Target, a gammaproteobacterial hydroxymyristoyl-ACP dehydratase: MTVTNNAASHRISDQHPALPGHFPNRPIVPAVVILSTLFNELADKYPNWQLCGIKKLKLLLPLQANQAFTVSFDDIKNNGLRFKCWIEDPTPMPIEAATPSTLMAEGHLKLKPARV

Starting binder, a nanobody: QVQLVESGGGLVQTGDSLRLSCAASGRTSSIRKMGWFRQAPGKERELVAAIYWDDGSTYYADFAKGRFTISRDNAKNMLYLRMSSLKPEDTAVYYCAARALVPIGGELWRITYWGQGTQVTVSS

Computed backbone of the complex, before any changes:
């Protein structure tokens, strides 16, 4: 059985400067903020690669402020890297044995080796 | 795979305190939540308390508020439940549970792992 690598959890504070003022409800996080979070994780996990483009980005569900999400990356192939973003389940501890994660976004990044 | 082992159960009297421990091993870096459930004979398993692994925020069932405290030690991969002011209705098998992220066939699944349980018996 293939054992999963840990996927870092992220959330965007309702105090984030890119969100609308006053935050009277849970504001929707703009795509550029989600992408910034993704690029920071990419730089952390793949320091030998640089982002040089986005081949595909598909936003399937809105992300609310303070709503946790995780990013999963496939293997780097042909200077490309596919990713998926998953909304985390807010339920404290559900009793169901297994449930699929909810896909929020997916895409395909174009990379190049980082300069030494 | 995550393995969970509970300890600290036993026979106590009404009003006593008891601390349950749960040792997590295996792929513990995939854990997103941990919690304690309990099941009395003839009753459904019910959530007692939970802790979110990333920020440490907690949840308590109404019957546990003010009497039970969930905590964790990330360095030791330990989960604790401190129970005080115990009552006979708290008599149950207590289970440690962990909710983890597992990639299967290109999907990301949330899977719950369970310990074997530890008996807590509160006499009147």
């Amino acid at each position: 059985m293939t054992v999963t690598n840990n996927a870092a959890s992220h959330r965007i504070s309702d105090q984030h400067p890119a969100l609308p003022g006053h935050f009277p409800n849970r504001p929707i996080v703009p795509a550029v903020v989600i992408l910034s979070t993704l690029f920071n994780e990419l730089a952390d996990k793949y320091p030998n690669w640089q982002l040089c483009g986005i081949k595909k980005l598909k936003l399937l569900l809105p992300l609310q402020a303070n709503q946790a999400f995780t990013v999963s990356f496939d293997d780097i192939k042909n200077n490309g890297l596919r990713f998926k973003c998953w909304i985390e389940d807010p339920t404290p501890m559900p009793i169901e044995a297994a449930t699929p994660s909810t896909l929020m976004a997916e895409g395909h990044l174009k990379l190049k080796p980082a300069r030494v | 795979q995550v393995q969970l082992v509970e300890s600290g159960g036993g026979l106590v009297q009404t009003g006593d305190s008891l601390r349950l421990s749960c040792a997590a091993s295996g792929r513990t870096s995939s854990i997103r939540k941990m919690g304690w459930f309990r099941q009395a004979p003839g009753k459904e398993r019910e959530l007692v308390a939970a802790i979110y692994w990333d920020d440490g925020s907690t949840y308590y069932a109404d019957f546990a508020k003010g009497r039970f405290t969930i905590s964790r030690d990330n360095a030791k991969n330990m989960l604790y439940l401190r129970m005080s002011s115990l009552k006979p209705e708290d008599t149950a098998v207590y289970y440690c549970a962990a909710r983890a992220l597992v990639p299967i066939g290109g999907e990301l699944w949330r899977i719950t792992y369970w310990g074997q349980g530890t008996q807590v018996t509160v006499s009147s």

The site spans the target's N-terminal segment, strands bearing Thr70, Ser72, Lys84 and Trp86, and a proline-rich stretch from Glu88 to Ser101. Numbering is sequential along each chain, not by an antibody scheme. All structures and outcomes are computed, not measured. Each trial makes replacements in the binder and is compared with the working design, the best so far.

## Trial 1: CDR1 and CDR2

Does Gly35Ile with Asp55Asn bind better or worse than the starting binder?

Prediction: Far worse. Gly35 sits at the edge of target Met93, and Asp55 forms a salt bridge with target Arg11. The variant has no reliable pose, so crowding by isoleucine and loss of the charge are only possible causes.

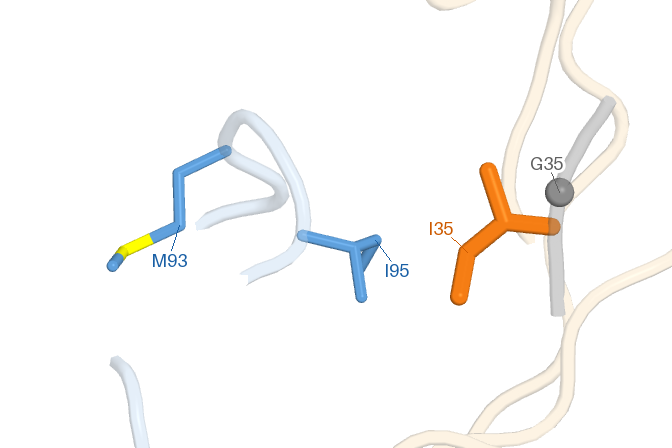
Gly35Ile near target Met93 and Ile95, with the old side chain gray, the new one orange and target residues blue. The close-ups each come from a single predicted structure, whose polar contacts are dashed; the text goes by what most predictions agree on, which may be fewer bonds.

## Trial 2: CDR3

Which binds more strongly, the working design or Arg99Pro with Trp109Gly?

Prediction: The working design, by far. Arg99 lies against target Met93 and Pro94 and hydrogen-bonds to Glu96, Ala97 and Thr99, while Trp109 covers target Ala98 to Pro100. Proline and glycine offer neither that reach nor that surface, which may explain why no convincing pose emerges.

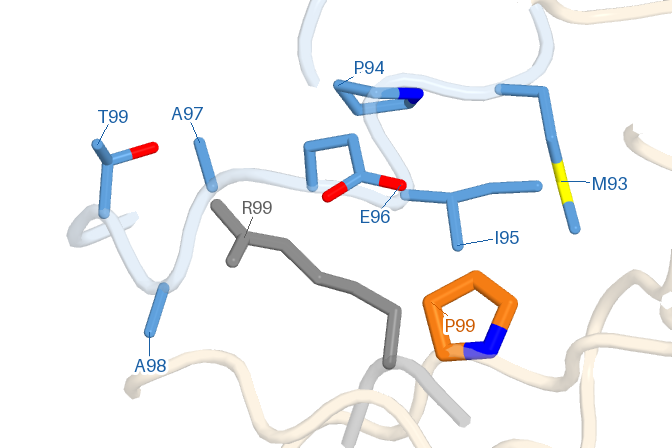
Arg99Pro beside target Met93 through Thr99.

## Trial 3: CDR1 and CDR2

Is binding gained or reduced with Arg32Tyr and Tyr59Leu?

Prediction: Reduced. Arg32 bonds to the backbone of target Ala7 and pairs with Glu88, whereas tyrosine merely rests on target Ser9. Leu59 loses tyrosine's hold on target Pro92. Binder Lys33 takes over the Glu88 salt bridge but gives up its bonds to the target backbone.

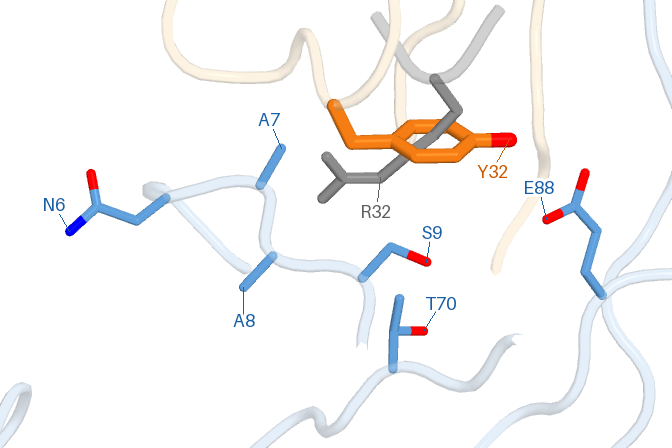
Arg32Tyr near target Ala7, Ser9 and Glu88.

## Trial 4: CDR3

Would you expect Arg99His with Leu101Thr to help engage the target?

Prediction: No, it should hinder engagement. His99 still meets target Met93 and Pro94 but makes none of arginine's hydrogen bonds, probably because it is shorter. Thr101 loses leucine's faint contact with target Thr70 and Ser101.

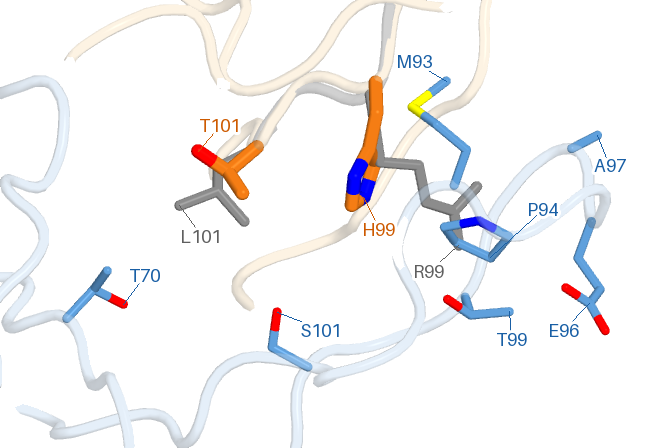
Arg99His and Leu101Thr with target Thr70, Met93, Glu96 and Thr99.

## Trial 5: CDR1 and CDR3

Suppose you could order Arg32Ile with Leu101Ile: would it bind better or worse?

Prediction: Worse. Ile101 gains packing against target Ala7 and Thr70, but nonpolar Ile32 cannot reproduce arginine's bonds to target Ala7 and Glu88. With trial 3, this suggests that position 32 suits a flexible hydrogen-bond donor.

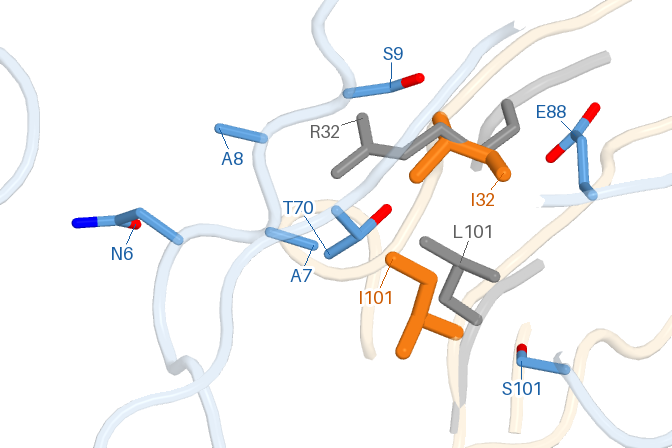
Arg32Ile and Leu101Ile near target Ala7, Thr70 and Glu88.

## Trial 6: All three CDRs

How does Lys33Leu with Tyr59Met and Ile111Phe rank against the working design?

Prediction: Far weaker. Lys33 bonds to the backbone of target Asp89 and Thr91, which leucine's side chain cannot do. Tyr59 rests on target Pro92, and Ile111 grazes target Ala97 and Ala98. The variant cannot be placed confidently, so the cause stays open.

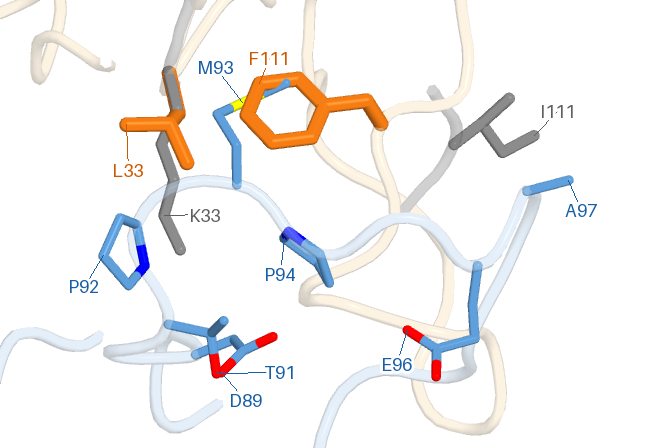
Lys33Leu and Ile111Phe laid onto the earlier pose, near target Asp89, Thr91 and Ala97.

## Trial 7: CDR1 and CDR2

Do Met34Phe and Asp55Trp strengthen or weaken binding?

Prediction: Neither; it is about unchanged. Position 34 only brushes target Met93 either way. Trp55 exchanges the salt bridge to target Arg11 for packing across Ser9, His10, Arg11 and Ala68. The broad ring may compensate for the lost charge.

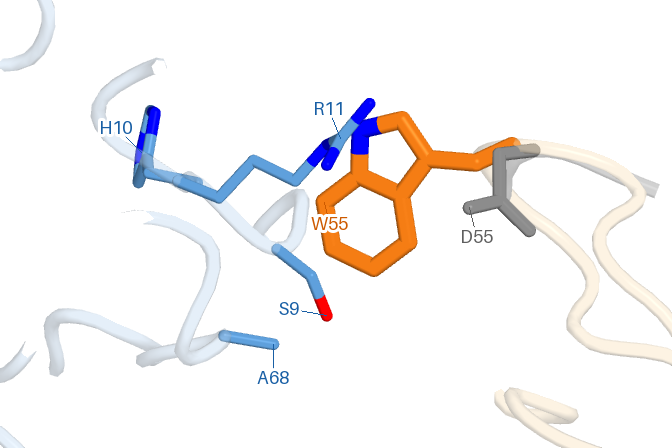
Asp55Trp against target Ser9, His10, Arg11 and Ala68.

## Trial 8: CDR1 and CDR2

Should Ser29Gly with Asp54Glu help the binder engage?

Prediction: No, engagement seems unaffected. Position 29 stays marginal, shifting from target Asn6 to Asn5. The longer Glu54 loses aspartate's hydrogen bond to target Ser9, a bond that therefore looks dispensable.

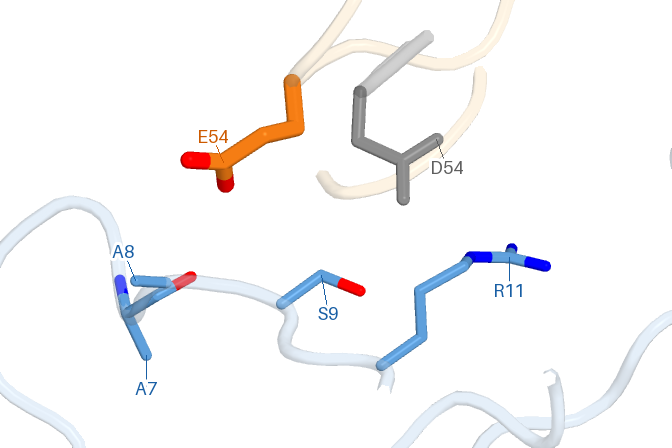
Asp54Glu near target Ala7, Ala8, Ser9 and Arg11.

## Trial 9: CDR2 and CDR3

Is the variant with Tyr52Ile, Glu107Ala and Trp109Ser a better or worse binder?

Prediction: Worse. Two aromatic contacts are removed: Tyr52 at target Pro90 and Pro92, and Trp109 over target Ala98 to Pro100. Glu107 only skims target Trp86. Rings pack well against proline, so their loss is a plausible cause, though the variant has no dependable pose to inspect.

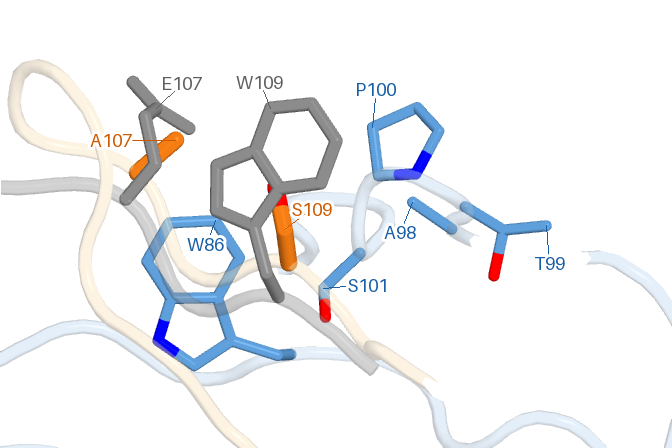
Trp109Ser and Glu107Ala near target Trp86 and Ala98 through Ser101.

## Trial 10: All three CDRs

Which is stronger, Ser29Ala with Tyr59Ser and Arg99Lys, or the working design?

Prediction: The working design. Ala29 remains peripheral, and Ser59 still meets target Pro92 with less surface. Lys99 keeps the charge and bonds to the backbone of target Pro94 and Glu96, but misses Ala97 and Thr99. Arginine's branched tip may matter beyond its charge.

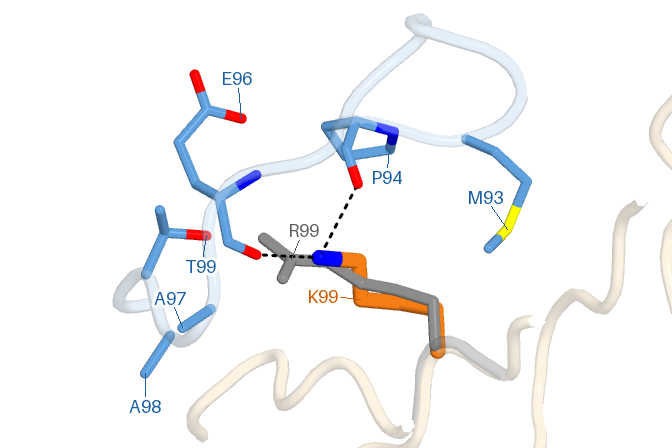
Arg99Lys among target Met93, Pro94, Glu96, Ala97 and Thr99.

## Trial 11: CDR1 and CDR3

Is binding gained or reduced with Arg27Trp and Pro103Leu?

Prediction: Gained. Arg27 has no lasting contact, while Trp27 packs against target Val3. Pro103 rests on target Thr4, whereas Leu103 makes a backbone hydrogen bond with target Thr2. Unlike proline, leucine has a backbone NH, which may favor strand-like pairing. Either replacement could be responsible, and both enter the working design.

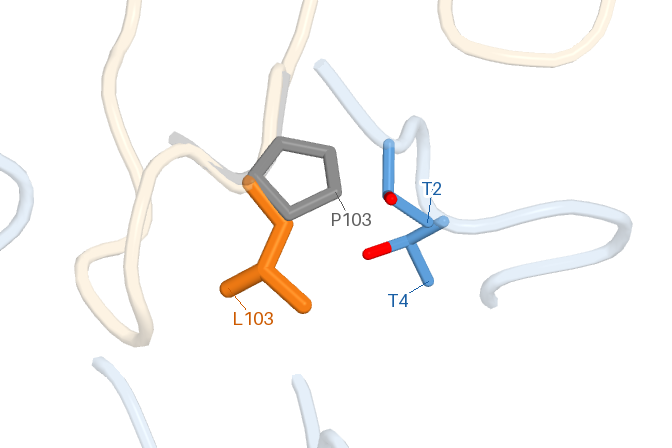
Pro103Leu beside target Thr2 and Thr4.

## Trial 12: CDR3

Would you expect Leu101Thr with Leu108Phe to aid engagement?

Prediction: No, it should hinder it greatly. Phe108 keeps the backbone bonds to target Ser101 but loses leucine's packing there and on target Trp86, perhaps because the rigid ring fits poorly. Thr101 retains only a faint touch on target Ser101, and binder Gly106 loses its bond to target Lys84.

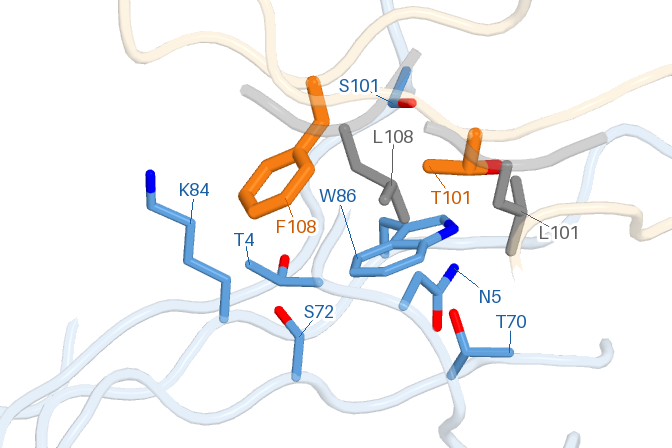
Leu108Phe and Leu101Thr near target Thr70, Lys84, Trp86 and Ser101.

## Trial 13: CDR1 and CDR2

Does binding improve or drop with Ser29Tyr and Ala50Tyr?

Prediction: It drops. Tyr29 hardly reaches the target. Tyr50 meets target Pro92 and Met93 as alanine does, but binder Tyr52 and Tyr59 both lose Pro92. The added ring probably crowds its neighbors.

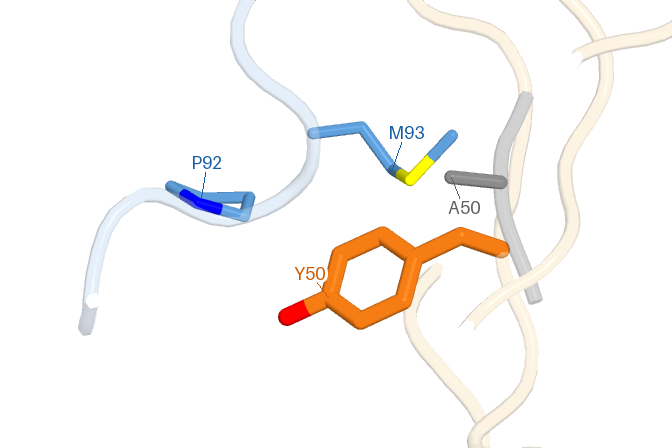
Ala50Tyr against target Pro92 and Met93.

## Trial 14: CDR2 and CDR3

How does Tyr59Phe with Ala98Phe and Leu101Ala rank against the working design?

Prediction: They look equivalent. Phe59 still packs on target Pro92, so the hydroxyl seems unnecessary. Binder positions 98 and 101 lose only glancing contacts, the former with target Met93 and the latter around target Thr70. The working design stays.

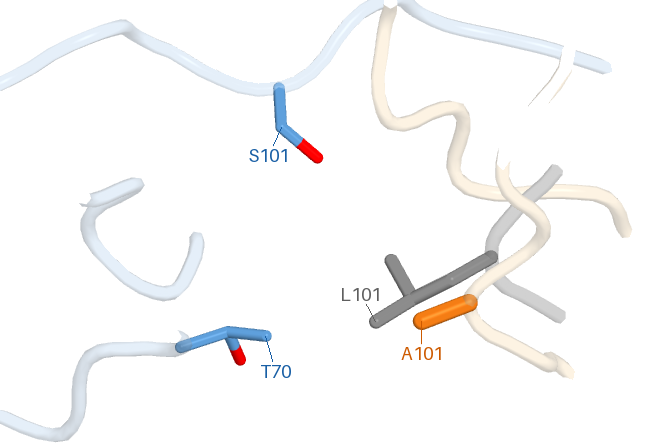
Leu101Ala near target Thr70 and Ser101.

## Trial 15: CDR1 and CDR3

Do Lys33Tyr and Leu108Glu add to binding or take from it?

Prediction: They add to it. Tyr33 gives up lysine's bonds to target Asp89 and Thr91 and packs on Pro92 and Met93. Glu108 preserves leucine's packing on target Trp86 and its backbone pairing with Ser101, while hydrogen-bonding to target Asn6, Thr70 and Ser101. A carboxylate plausibly suits these amide and hydroxyl groups. Both replacements are carried forward.

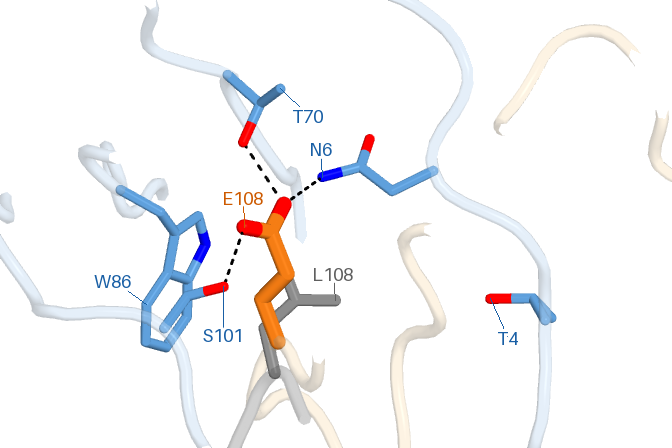
Leu108Glu among target Asn6, Thr70, Trp86 and Ser101.

## Trial 16: CDR1 and CDR2

Should Tyr33Phe with Tyr52Thr help engage the target?

Prediction: No, engagement should suffer badly. Tyr33 lies on target Pro92 and Met93, and Tyr52 now hydrogen-bonds to target Arg11. Phenylalanine keeps the first ring, while threonine removes the second and shortens its reach. With no trustworthy pose, the effects cannot be separated.

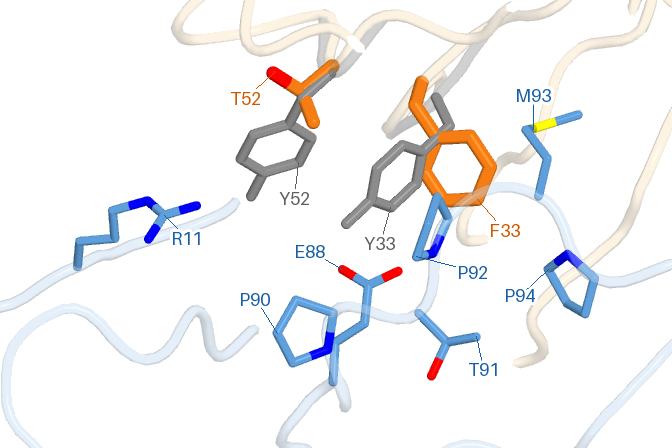
Tyr33Phe and Tyr52Thr laid onto the earlier pose, near target Arg11, Pro92 and Met93.

## Trial 17: CDR3

Would a variant with Leu101Arg and Leu103Ile bind better or worse?

Prediction: Far worse. In the working design, these leucines pair backbone to backbone with target Asn6 and Thr4. Arg101 instead reaches target Thr70 and forms a salt bridge with Glu88, while Ile103 keeps only the packing on target Ser72. The lost backbone pairing apparently outweighs the new salt bridge.

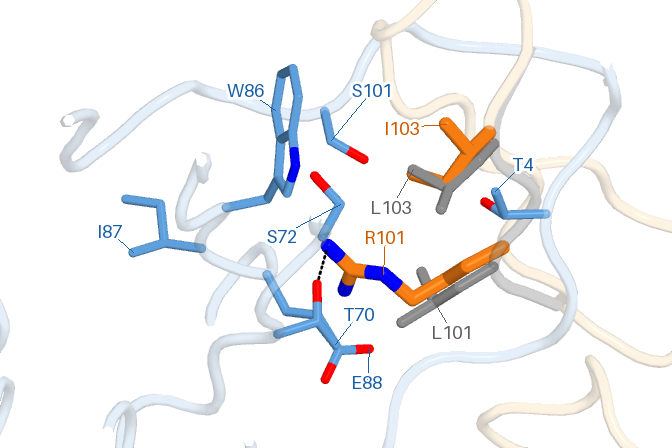
Leu101Arg and Leu103Ile near target Thr4, Thr70, Ser72 and Glu88.

## Trial 18: CDR1 and CDR3

Which binds more strongly, the working design or Arg32Lys with Tyr33Lys and Leu101Ala?

Prediction: The variant appears stronger. Lys32 gives up the salt bridge to target Glu88, keeps the Ser9 bond and adds bonds to the backbone of Asn6 and Ala7. It also avoids arginine's close approach to the like-charged target Arg11. Lys33 trades tyrosine's Pro92 packing for the earlier bonds to target Asp89 and Thr91, and binder Tyr52 returns to target Pro90 and Pro92. Ala101 preserves the backbone pairing with target Asn6. All three are kept, with their separate shares unknown.

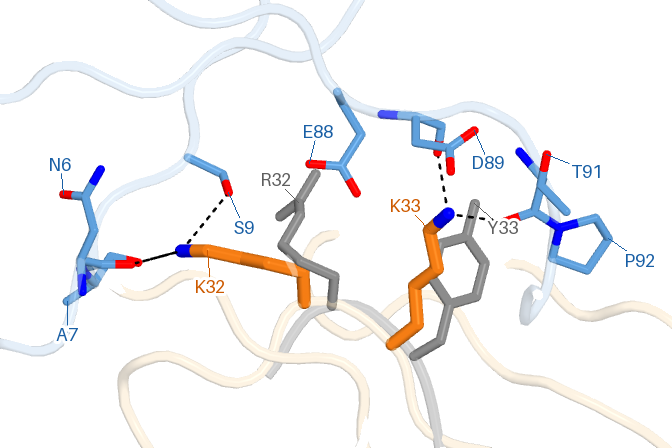
Tyr33Lys and Arg32Lys near target Asn6, Ala7, Ser9, Asp89 and Thr91.

## Trial 19: CDR1 and CDR3

Is binding gained or reduced with Trp27Arg, Ile104Val and Glu108Leu?

Prediction: Greatly reduced. Trp27 covers target Val3 to Asn5, but arginine meets only Val3. The shorter Val104 keeps target Met1 and loses Val3. Leu108 still packs on target Trp86 but lacks glutamate's bonds to Asn6 and Thr70. All three loosen contact with the target's N-terminal segment, a likely shared cause.

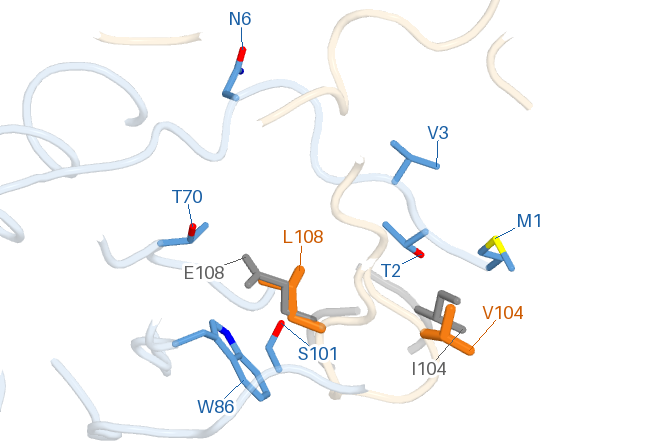
Glu108Leu and Ile104Val near target Met1, Val3, Asn6, Thr70 and Trp86.

## What this target wants

The best design comes from trial 18 and carries Arg27Trp, Arg32Lys, Leu101Ala, Pro103Leu and Leu108Glu. It is predicted to bind far better than the start, with moderate confidence in the modelled interface.

Final binder: QVQLVESGGGLVQTGDSLRLSCAASGWTSSIKKMGWFRQAPGKERELVAAIYWDDGSTYYADFAKGRFTISRDNAKNMLYLRMSSLKPEDTAVYYCAARAAVLIGGEEWRITYWGQGTQVTVSS

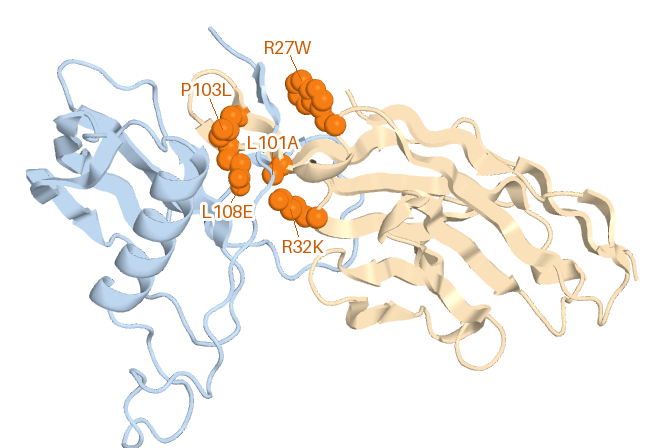
The final complex, with the target pale blue, the binder pale orange and side chains that differ from the start as orange spheres.

Along the target's N-terminal segment, the predictions favor backbone pairing by binder positions 101, 103 and 105, with alanine sufficient at 101 and leucine at 103. They favor broad packing from Trp27 and Ile104, a flexible donor such as lysine at 32, and glutamate at 108 to link target Asn6, Thr70 and Ser101.

Around the target's proline-rich stretch, they favor keeping binder Arg99 for its hydrogen bonds, aromatic rings at 52, 59 and 109, and a small residue at 50. Lysine at 33 bonds to the target backbone, although tyrosine is also accommodated. Binder Phe37 and Leu47 cradle target Met93, and Arg110 and Thr112 pair with the target backbone, but none of these is tested.

The predictions disfavor variants that shorten Arg99, remove the rings at 52 or 109, add bulk at 35 or 50, put phenylalanine at 108, or trade backbone pairing for a salt bridge. Because every trial combines replacements, these preferences for single positions remain inferences.